Q: The target is a bacterial acylphosphatase: MKRFRAVVRGRVQGVGFRYYTQEKAMSLGLVGYVRNRPDRTVEVIAEGPADTMEEFLRWLHQGPSSASVTRVHVYWQTPQYEFDTFEVRF

The starting antibody Fv is: VH: QVQLVQSGAEVKKPGSSVKVSCKASGGSSIIYGIHWVRQAPGQGLEWIGRILPVYDYSNYNQKFKGRATITADKSTSTAYMELSSLRSEDTAVYYCARVDSTLGGAFAYWGQGTLVTVSS VL: QIQLTQSPSSLSASVGDRVTITCSASSSISDIYWYQQKPGKAPKAWIYYTSRLISGVPSRFSGSGSGTDYTLTISSLQPEDFATYYCQQSNKGIVTFGGGTKVEIK

Co-folded model of the target and the binder:
């Protein structure tokens, strides 16, 4: 069981990034959320099994074709079991 | 379309246990949080606990720790809530509810409810 | 565990009245959810993320608040709004409901 907070930089707001991120996370059975930050970045909190979390992190470095991801800052954290699903937050 | 179908009404004696089932139908699997909520006659909603089936992780309202056990069988898309050491004040309608990720995790899907009556 | 206190516990109002239901949390929370329940039925999700209406909920309903104080408002009460309304929060996987507010018309 793993958890991370990721800060995604690039052209990642206004390009559907959050909704594609939710779709990918749900396909992997992960829980957490994705939201836009005022500094033009996207924040992702995710929890799940180690293998799928690594796959999700690899996906975040690519993003959907509509986005241009330049950098992902990852902060690994202790799992909190606080989420029921994967949400898009505002 | 997602439906949650619960097992039928039960009449129980004090000191016994009850196990209520909640099956997802309509093609959806039990992947995300399933919650159990009860409502005594004329009373409000009371959260019992939840399960995250992917992690086989459950947690409970402190009031029900030691008496409530929530489990899930992913192969049958069914969640279960067992309440032991029943008392008359446990008489209530028991609901299962499932979250919807597009609605901020709101309880968008509710079972029909299962009346559990505890009487001598 | 965060306690939610709803006020009033019941109210009676006329069609067309503005109705306000409050929900106070024992400590700061991020968002509140509201449910409508009619007699003999399971609750229905009504408002999520404090202020967002569930699809099909009439626009006379609104939600607001932050921190510990949240409200549900019905701008012009209609006969079909007879129901009990519950607030709900989730924090670190622990869910609590308010005690409910029964709205009676006339």
């Amino acid at each position: 069981m793993k958890r991370f907070r990721a800060v995604v930089r690039g052209r990642v707001q206004g390009v559907g990034f959050r909704y594609y991120t939710q779709e990918k996370a749900m396909s992997l059975g992960l829980v957490g959320y994705v939201r836009n930050r005022p500094d033009r970045t996207v924040e992702v909190i995710a929890e799940g099994p180690a293998d799928t979390m690594e796959e999700f992190l690899r996906w975040l470095h690519q993003g959907p074709s509509s986005a241009s991801v330049t950098r992902v800052h990852v902060y690994w954290q202790t799992p909190q079991y606080e989420f029921d699903t994967f949400e898009v937050r505002f | 379309q997602v439906q949650l179908v619960q097992s039928g009404a039960e009449v129980k004696k004090p000191g016994s246990s009850v196990k209520v089932s909640c099956k997802a139908s309509g093609g959806s699997s039990i992947i995300y949080g399933i919650h159990w909520v009860r409502q005594a006659p004329g009373q409000g909603l009371e959260w019992i606990g939840r399960i995250l089936p992917v992690y086989d992780y459950s947690n409970y309202n402190q009031k029900f720790k030691g008496r409530a056990t929530i489990t899930a069988d992913k192969s049958t898309s069914t969640a279960y809530m067992e309440l032991s050491s029943l008392r008359s004040e446990d008489t209530a309608v028991y609901y299962c509810a499932r979250v919807d990720s597009t609605l901020g995790g709101a309880f968008a899907y509710w079972g029909q409810g299962t009346l559990v009556t505890v009487s001598s | 565990q965060i306690q939610l206190t709803q006020s009033p516990s019941s109210l009676s109002a006329s069609v067309g009245d503005r109705v306000t239901i409050t929900c106070s949390a024992s400590s700061s929370i991020s968002d509140i959810y509201w449910y409508q329940q009619k007699p003999g039925k399971a609750p229905k999700a009504w408002i999520y993320y404090t202020s967002r209406l569930i699809s099909g909920v009439p626009s006379r309903f609104s939600g607001s608040g932050s921190g510990t104080d949240y409200t549900l408002t019905i701008s012009s009460l209609q006969p079909e709004d007879f129901a009990t309304y519950y607030c709900q929060q989730s924090n670190k996987g622990i869910v609590t409901f308010g005690g409910g507010t029964k709205v009676e018309i006339k």

A: All structures and binding effects here are predicted; none are measured.

Q: Numbering is sequential along each chain; H: and L: mark the antibody's heavy and light chains, and target residues have no prefix. The first step is H:S101T, at a serine resting against M26 and T85. Better, worse or a tie?

A: A predicted tie, so the start remains the reference, the design to beat. Threonine keeps both contacts and adds a backbone hydrogen bond to Q22, perhaps offset by losses elsewhere.

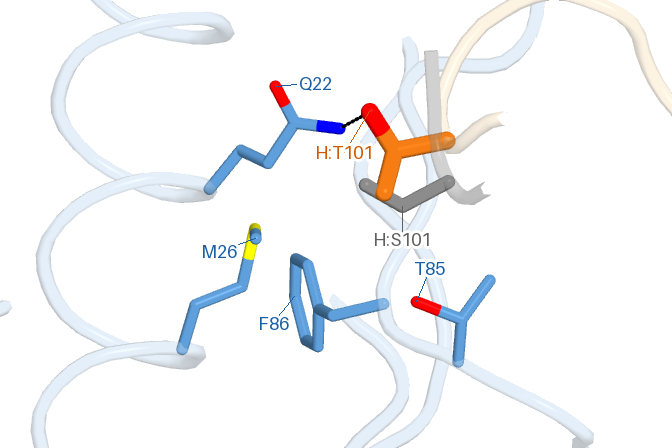
H:S101T beside Q22, M26 and T85, with the old side chain gray, the new one orange and target residues blue. Here and below, any dashes link polar atoms that lie close in one sampled model; some don't hold up in repeat predictions, and the text doesn't count them.

Q: H:I31 has no lasting target contact. Is H:I31N good or bad for binding?

A: Good, as modelled, and it becomes the reference. Asparagine hydrogen-bonds to the M26 backbone, which probably helps: isoleucine's hydrocarbon side chain cannot do that.

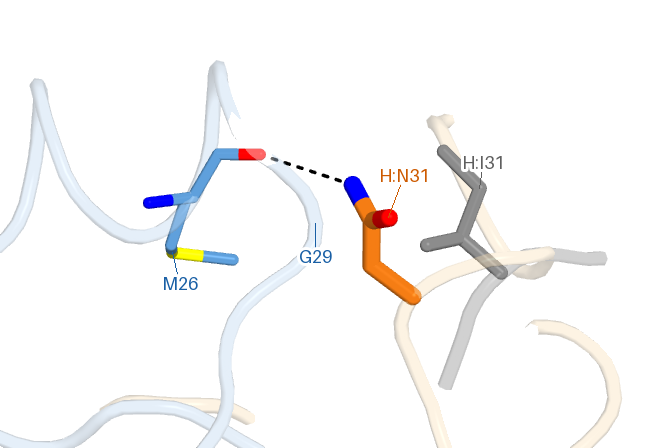
H:I31N beside M26 and G29.

Q: H:G33 hydrogen-bonds to D84, backbone to backbone. Does H:G33R improve or worsen binding?

A: It greatly worsens predicted binding and is dropped. No reliable bound structure emerges; plausibly, such a close backbone approach leaves no room for arginine.

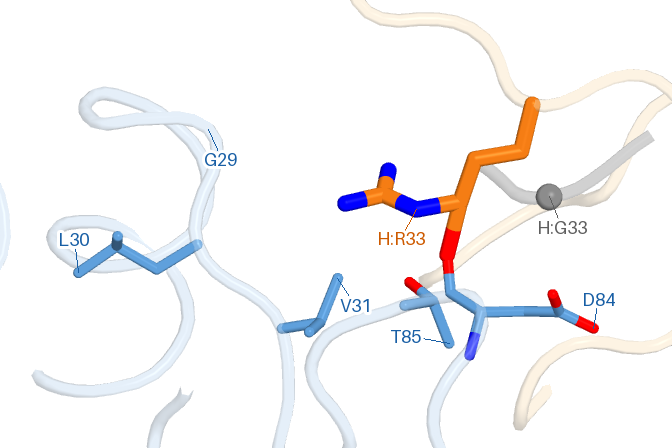
H:G33R with V31, D84 and T85.

Q: H:L52 touches Y81. H:Y55 lies against M1, V31, G48 and P49 and hydrogen-bonds to the G29 and E47 backbones. What affinity change is expected for H:L52G with H:Y55H?

A: A large predicted decrease, so the reference stands. The binding geometry becomes uncertain. Both mutations remove hydrophobic surface, and either could be responsible.

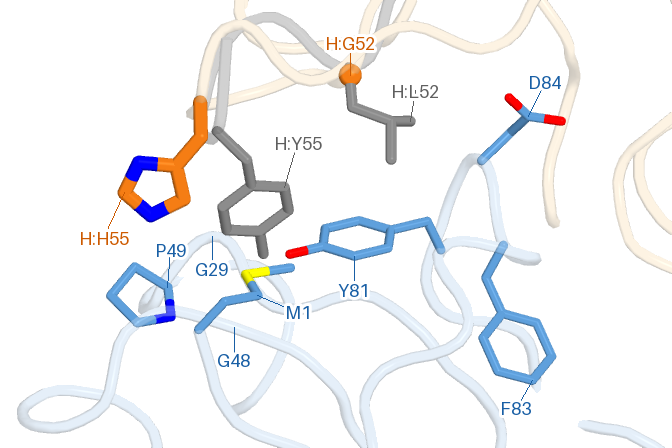
H:L52G and H:Y55H overlaid on the reference pose, near M1, P49 and Y81.

Q: L:Y49 touches and hydrogen-bonds to E87. Does L:Y49K leave affinity intact?

A: No, computed affinity drops, and tyrosine stays. Lysine forms a salt bridge with E87 but sits near the positive R89, while H:G104 loses its backbone bond to E87. Those costs may outweigh the bridge.

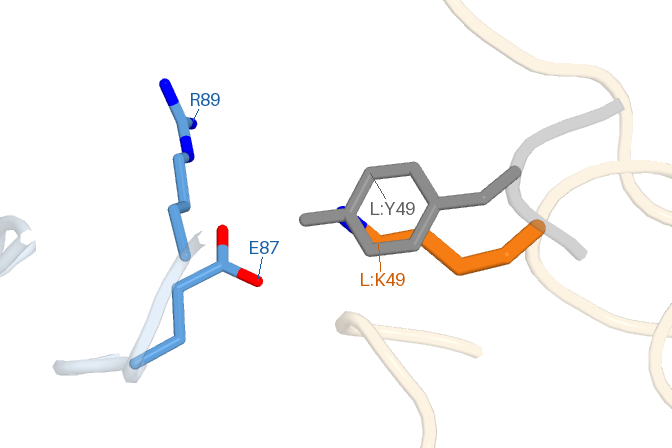
L:Y49K beside E87 and R89.

Q: H:R50 forms a salt bridge with D84 and hydrogen-bonds to the Y81 backbone. Is H:R50Q better, worse or a tie?

A: Far worse in the prediction, so arginine stays. The complex cannot be modelled reliably, probably because neutral glutamine cannot balance the charge on D84.

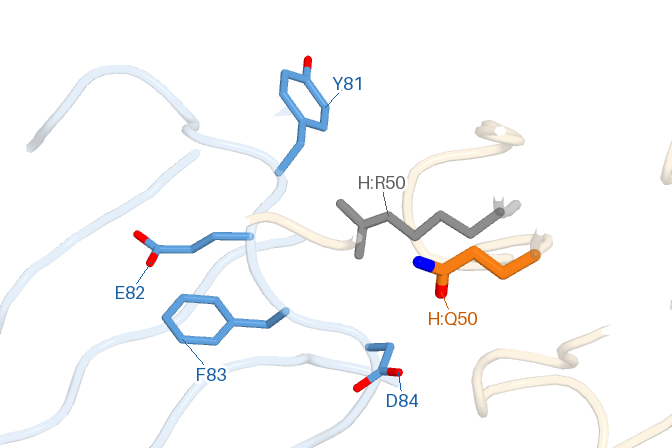
H:R50Q near Y81 and D84.

Q: H:Y57 leans on Y81, and L:K92 grazes E82. Is H:Y57W with L:K92Y good or bad for binding?

A: Bad, by prediction; neither is kept. Tryptophan hardly reaches Y81, the new tyrosine finds no stable partner, and H:R50 loses its bond to Y81. The larger ring may fit poorly, though the two effects cannot be separated.

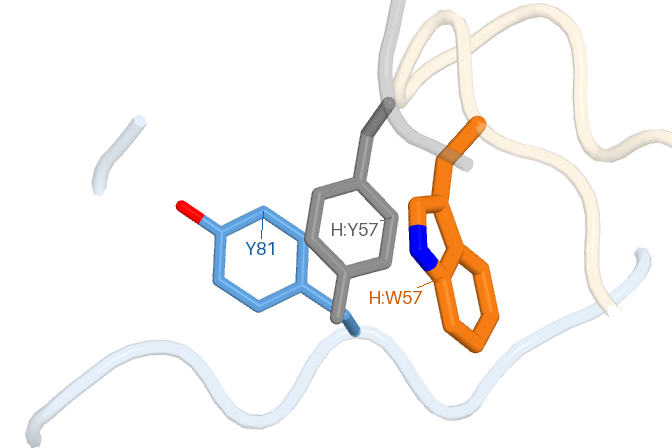
H:Y57W beside Y81.

Q: H:V99 sits against D84 and T85. Does H:V99H improve or worsen binding?

A: It worsens modelled binding, so valine remains. Histidine hydrogen-bonds to D84 but gives up T85. With H:H35 and H:R50 already serving D84, a compact fit may matter more than another polar partner.

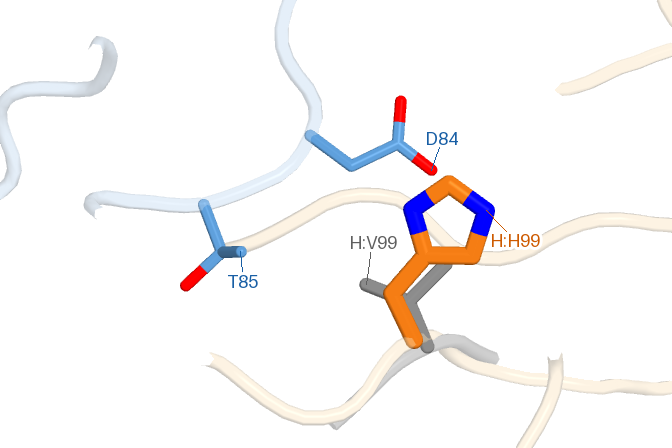
H:V99H with D84 and T85.

Q: H:Y32 rests on M26 and T85, while H:L103 brushes E87. What is the expected affinity change for H:Y32K with H:L103K?

A: A decrease is expected, and both are discarded. H:K32 only skims M26, D84 and T85, H:K103 holds no contact, and the H:G104 bond to E87 disappears. Positive charge near these acids apparently does not replace the lost packing.

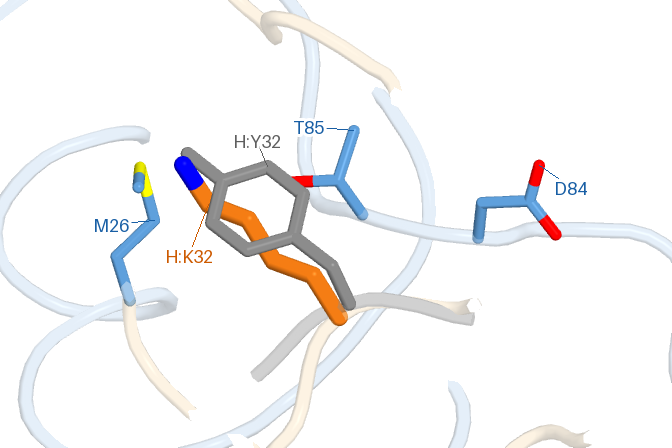
H:Y32K near M26, D84 and T85.

Q: H:D100 just reaches T85, as H:L103 does E87. Does H:D100T with H:L103M leave affinity intact?

A: No, predicted affinity actually increases, making this the reference. Both positions still make only glancing contact, so their own contacts do not explain it. Elsewhere, H:S101 gains a backbone bond to Q22, H:L52 meets D84 and H:V54 meets G29. Removing a negative charge near an acidic surface might help, but the credit belongs to the pair.

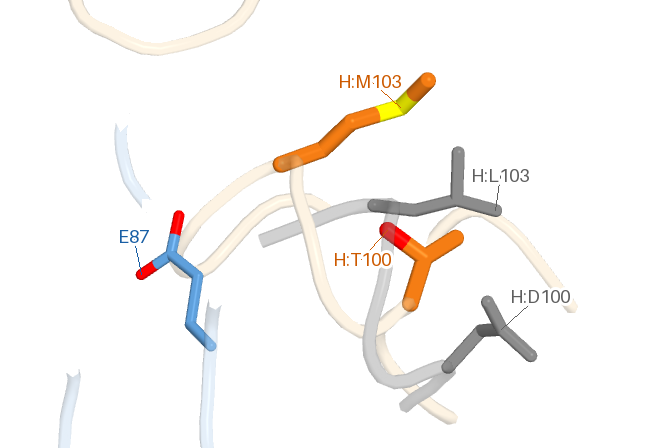
H:D100T and H:L103M with E87.

Q: H:S101 now hydrogen-bonds to Q22 and the V88 backbone, and L:R52 to the F90 backbone. How would you tag H:S101L with L:R52I: better, worse or tie?

A: Far worse, as computed; the reference holds. Leucine settles against M26 and isoleucine has no persistent contact. Losing the hydrogen bonds at both positions is the likely cost.

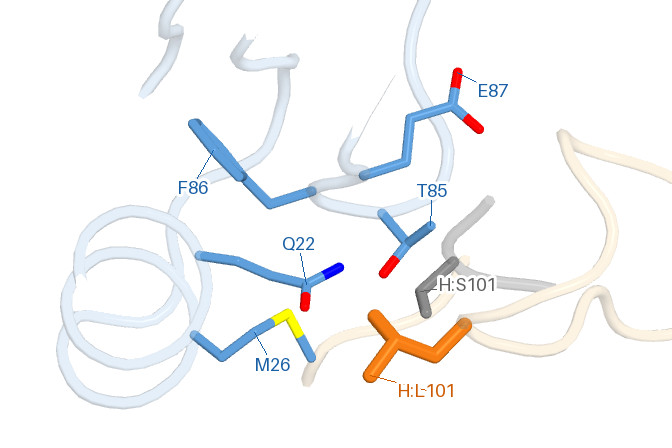
H:S101L near Q22, M26 and T85.

Q: H:T102 lies against F90, while L:S90 has no regular target partner. Good or bad for binding: H:T102R with L:S90Y?

A: Neither, according to the prediction, so the reference is unchanged. Tyrosine hydrogen-bonds to D84 and the E82 backbone, while arginine merely grazes E87, V88 and F90. A gain and a loss may cancel.

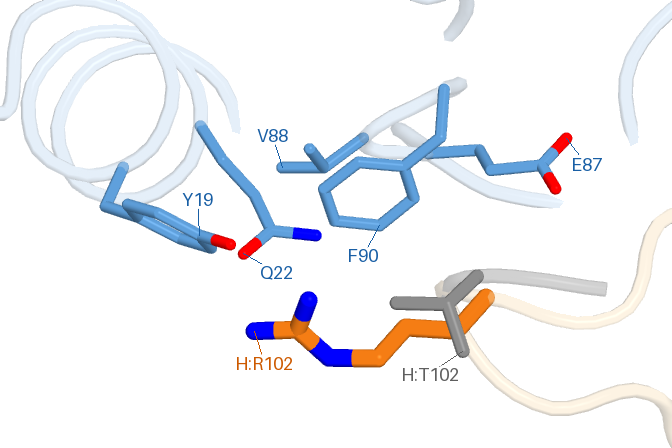
H:T102R with E87, V88 and F90.

Q: H:Y55 still touches M1, V31, G48 and P49 and bonds to the G29 and E47 backbones. Does H:Y55F improve or worsen binding?

A: It greatly improves predicted binding and joins the reference. Phenylalanine loses both hydrogen bonds, keeps the packing and adds Y81; L:K92 also meets Q80. This largely nonpolar patch probably prefers a plain ring, since burying a hydroxyl can cost more than its bonds repay.

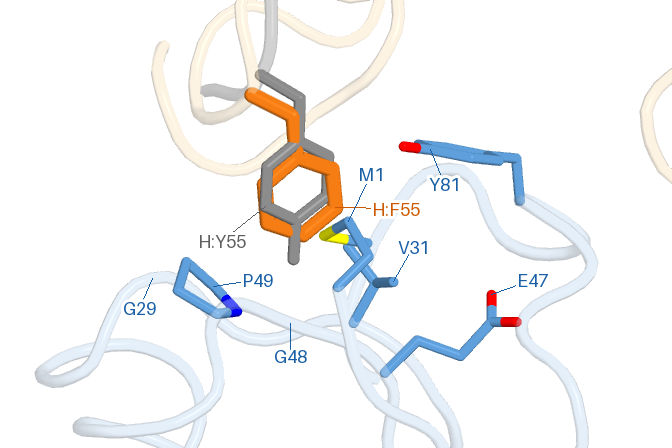
H:Y55F among M1, V31, G48, P49 and Y81.

Q: With H:F55 in that patch and H:G33 bonded to the D84 backbone, what affinity change is expected for H:G33K with H:F55Y?

A: A large computed decrease, and neither is retained. No trustworthy pose results. Both probably contribute: tyrosine undoes the previous gain, and lysine may crowd the backbone as arginine seemed to.

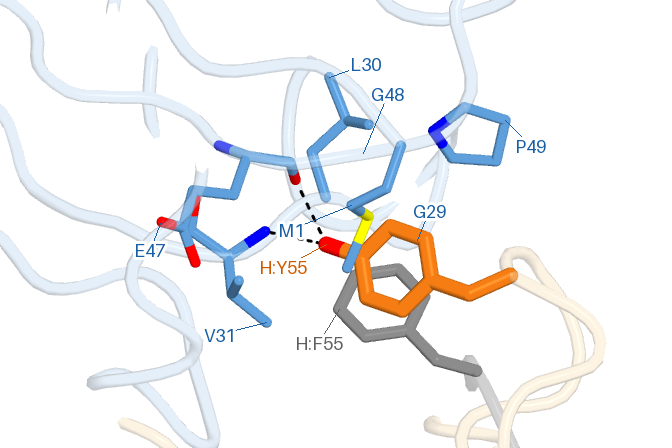
H:F55Y near M1, V31, E47 and P49.

Q: H:L52 now rests against D84. Does H:L52K leave affinity intact?

A: No, predicted affinity drops sharply, so leucine stays. Lysine bonds to the D84 backbone without forming a salt bridge, and H:N31 loses its hold on M26 and T85. The long, charged side chain may unsettle the neighbouring loop.

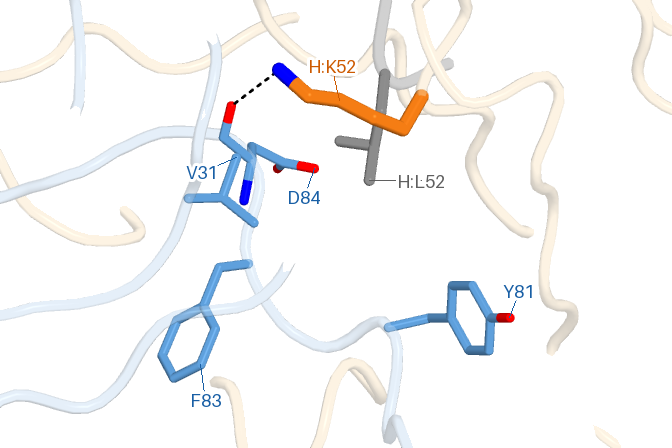
H:L52K with Y81, F83 and D84.

Q: H:R50 still holds D84 and the Y81 backbone, and L:K92 touches Q80. Is H:R50Q with L:K92Q better, worse or a tie?

A: Predicted to be far worse, and set aside. There is no dependable structure to inspect. H:R50Q alone did similar damage earlier, so it probably suffices; the effect of L:K92Q is unknown.

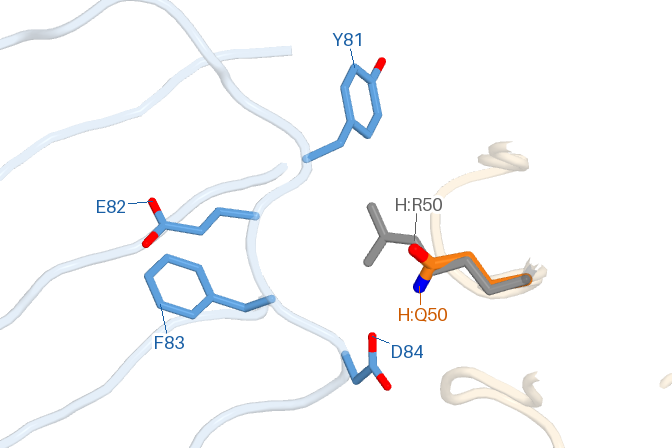
H:R50Q overlaid on the reference pose, beside Y81 and D84.

Q: At that same arginine, partner to Y81 and D84, is H:R50F good or bad for binding?

A: Very bad, as modelled, so arginine remains. The antibody's placement is again uncertain. Phenylalanine offers bulk and glutamine offers hydrogen bonds, but both lack the charge that D84 seems to need.

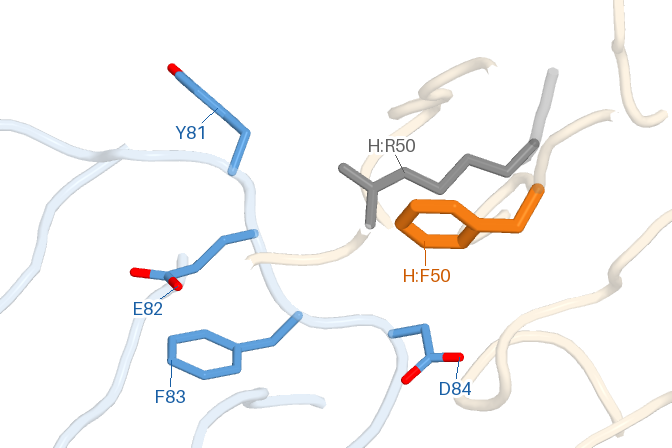
H:R50F near Y81, F83 and D84.

Q: Which design ranks best overall?

A: The one carrying H:I31N, H:Y55F, H:D100T and H:L103M, predicted to bind far better than the start, with a confidently modelled interface: VH: QVQLVQSGAEVKKPGSSVKVSCKASGGSSINYGIHWVRQAPGQGLEWIGRILPVFDYSNYNQKFKGRATITADKSTSTAYMELSSLRSEDTAVYYCARVTSTMGGAFAYWGQGTLVTVSS VL: QIQLTQSPSSLSASVGDRVTITCSASSSISDIYWYQQKPGKAPKAWIYYTSRLISGVPSRFSGSGSGTDYTLTISSLQPEDFATYYCQQSNKGIVTFGGGTKVEIK

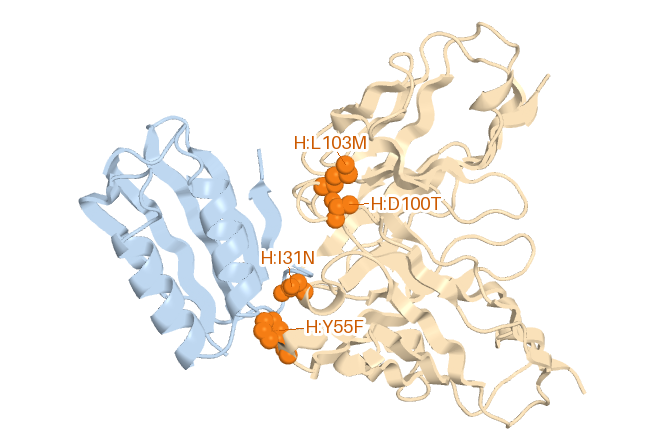
The whole final complex, target pale blue and binder pale orange, with side chains that differ from the start as orange spheres.

Q: What does this target want from a binder?

A: The predictions favor an interface centred on D84: arginine at H:50 for the salt bridge, histidine at H:35 for a hydrogen bond, glycine at H:33 for a close backbone approach, and aliphatic packing from H:L52 and H:V99.

Around that centre, they favor phenylalanine at H:55 against M1, V31 and P49, and asparagine at H:31 for the M26 backbone. A small hydroxyl-bearing residue at H:101 suits Q22, and tyrosine at L:49 spans the oppositely charged E87 and R89. Support for H:T100, H:M103, H:Y32, H:Y57 and L:R52 comes only from paired mutations.

They disfavor long side chains at H:33, neutral replacements for H:R50, a ring hydroxyl at H:55, histidine at H:99, and lysine at H:52 or L:49. On this surface, an added hydrogen bond or salt bridge does not by itself mean stronger predicted binding.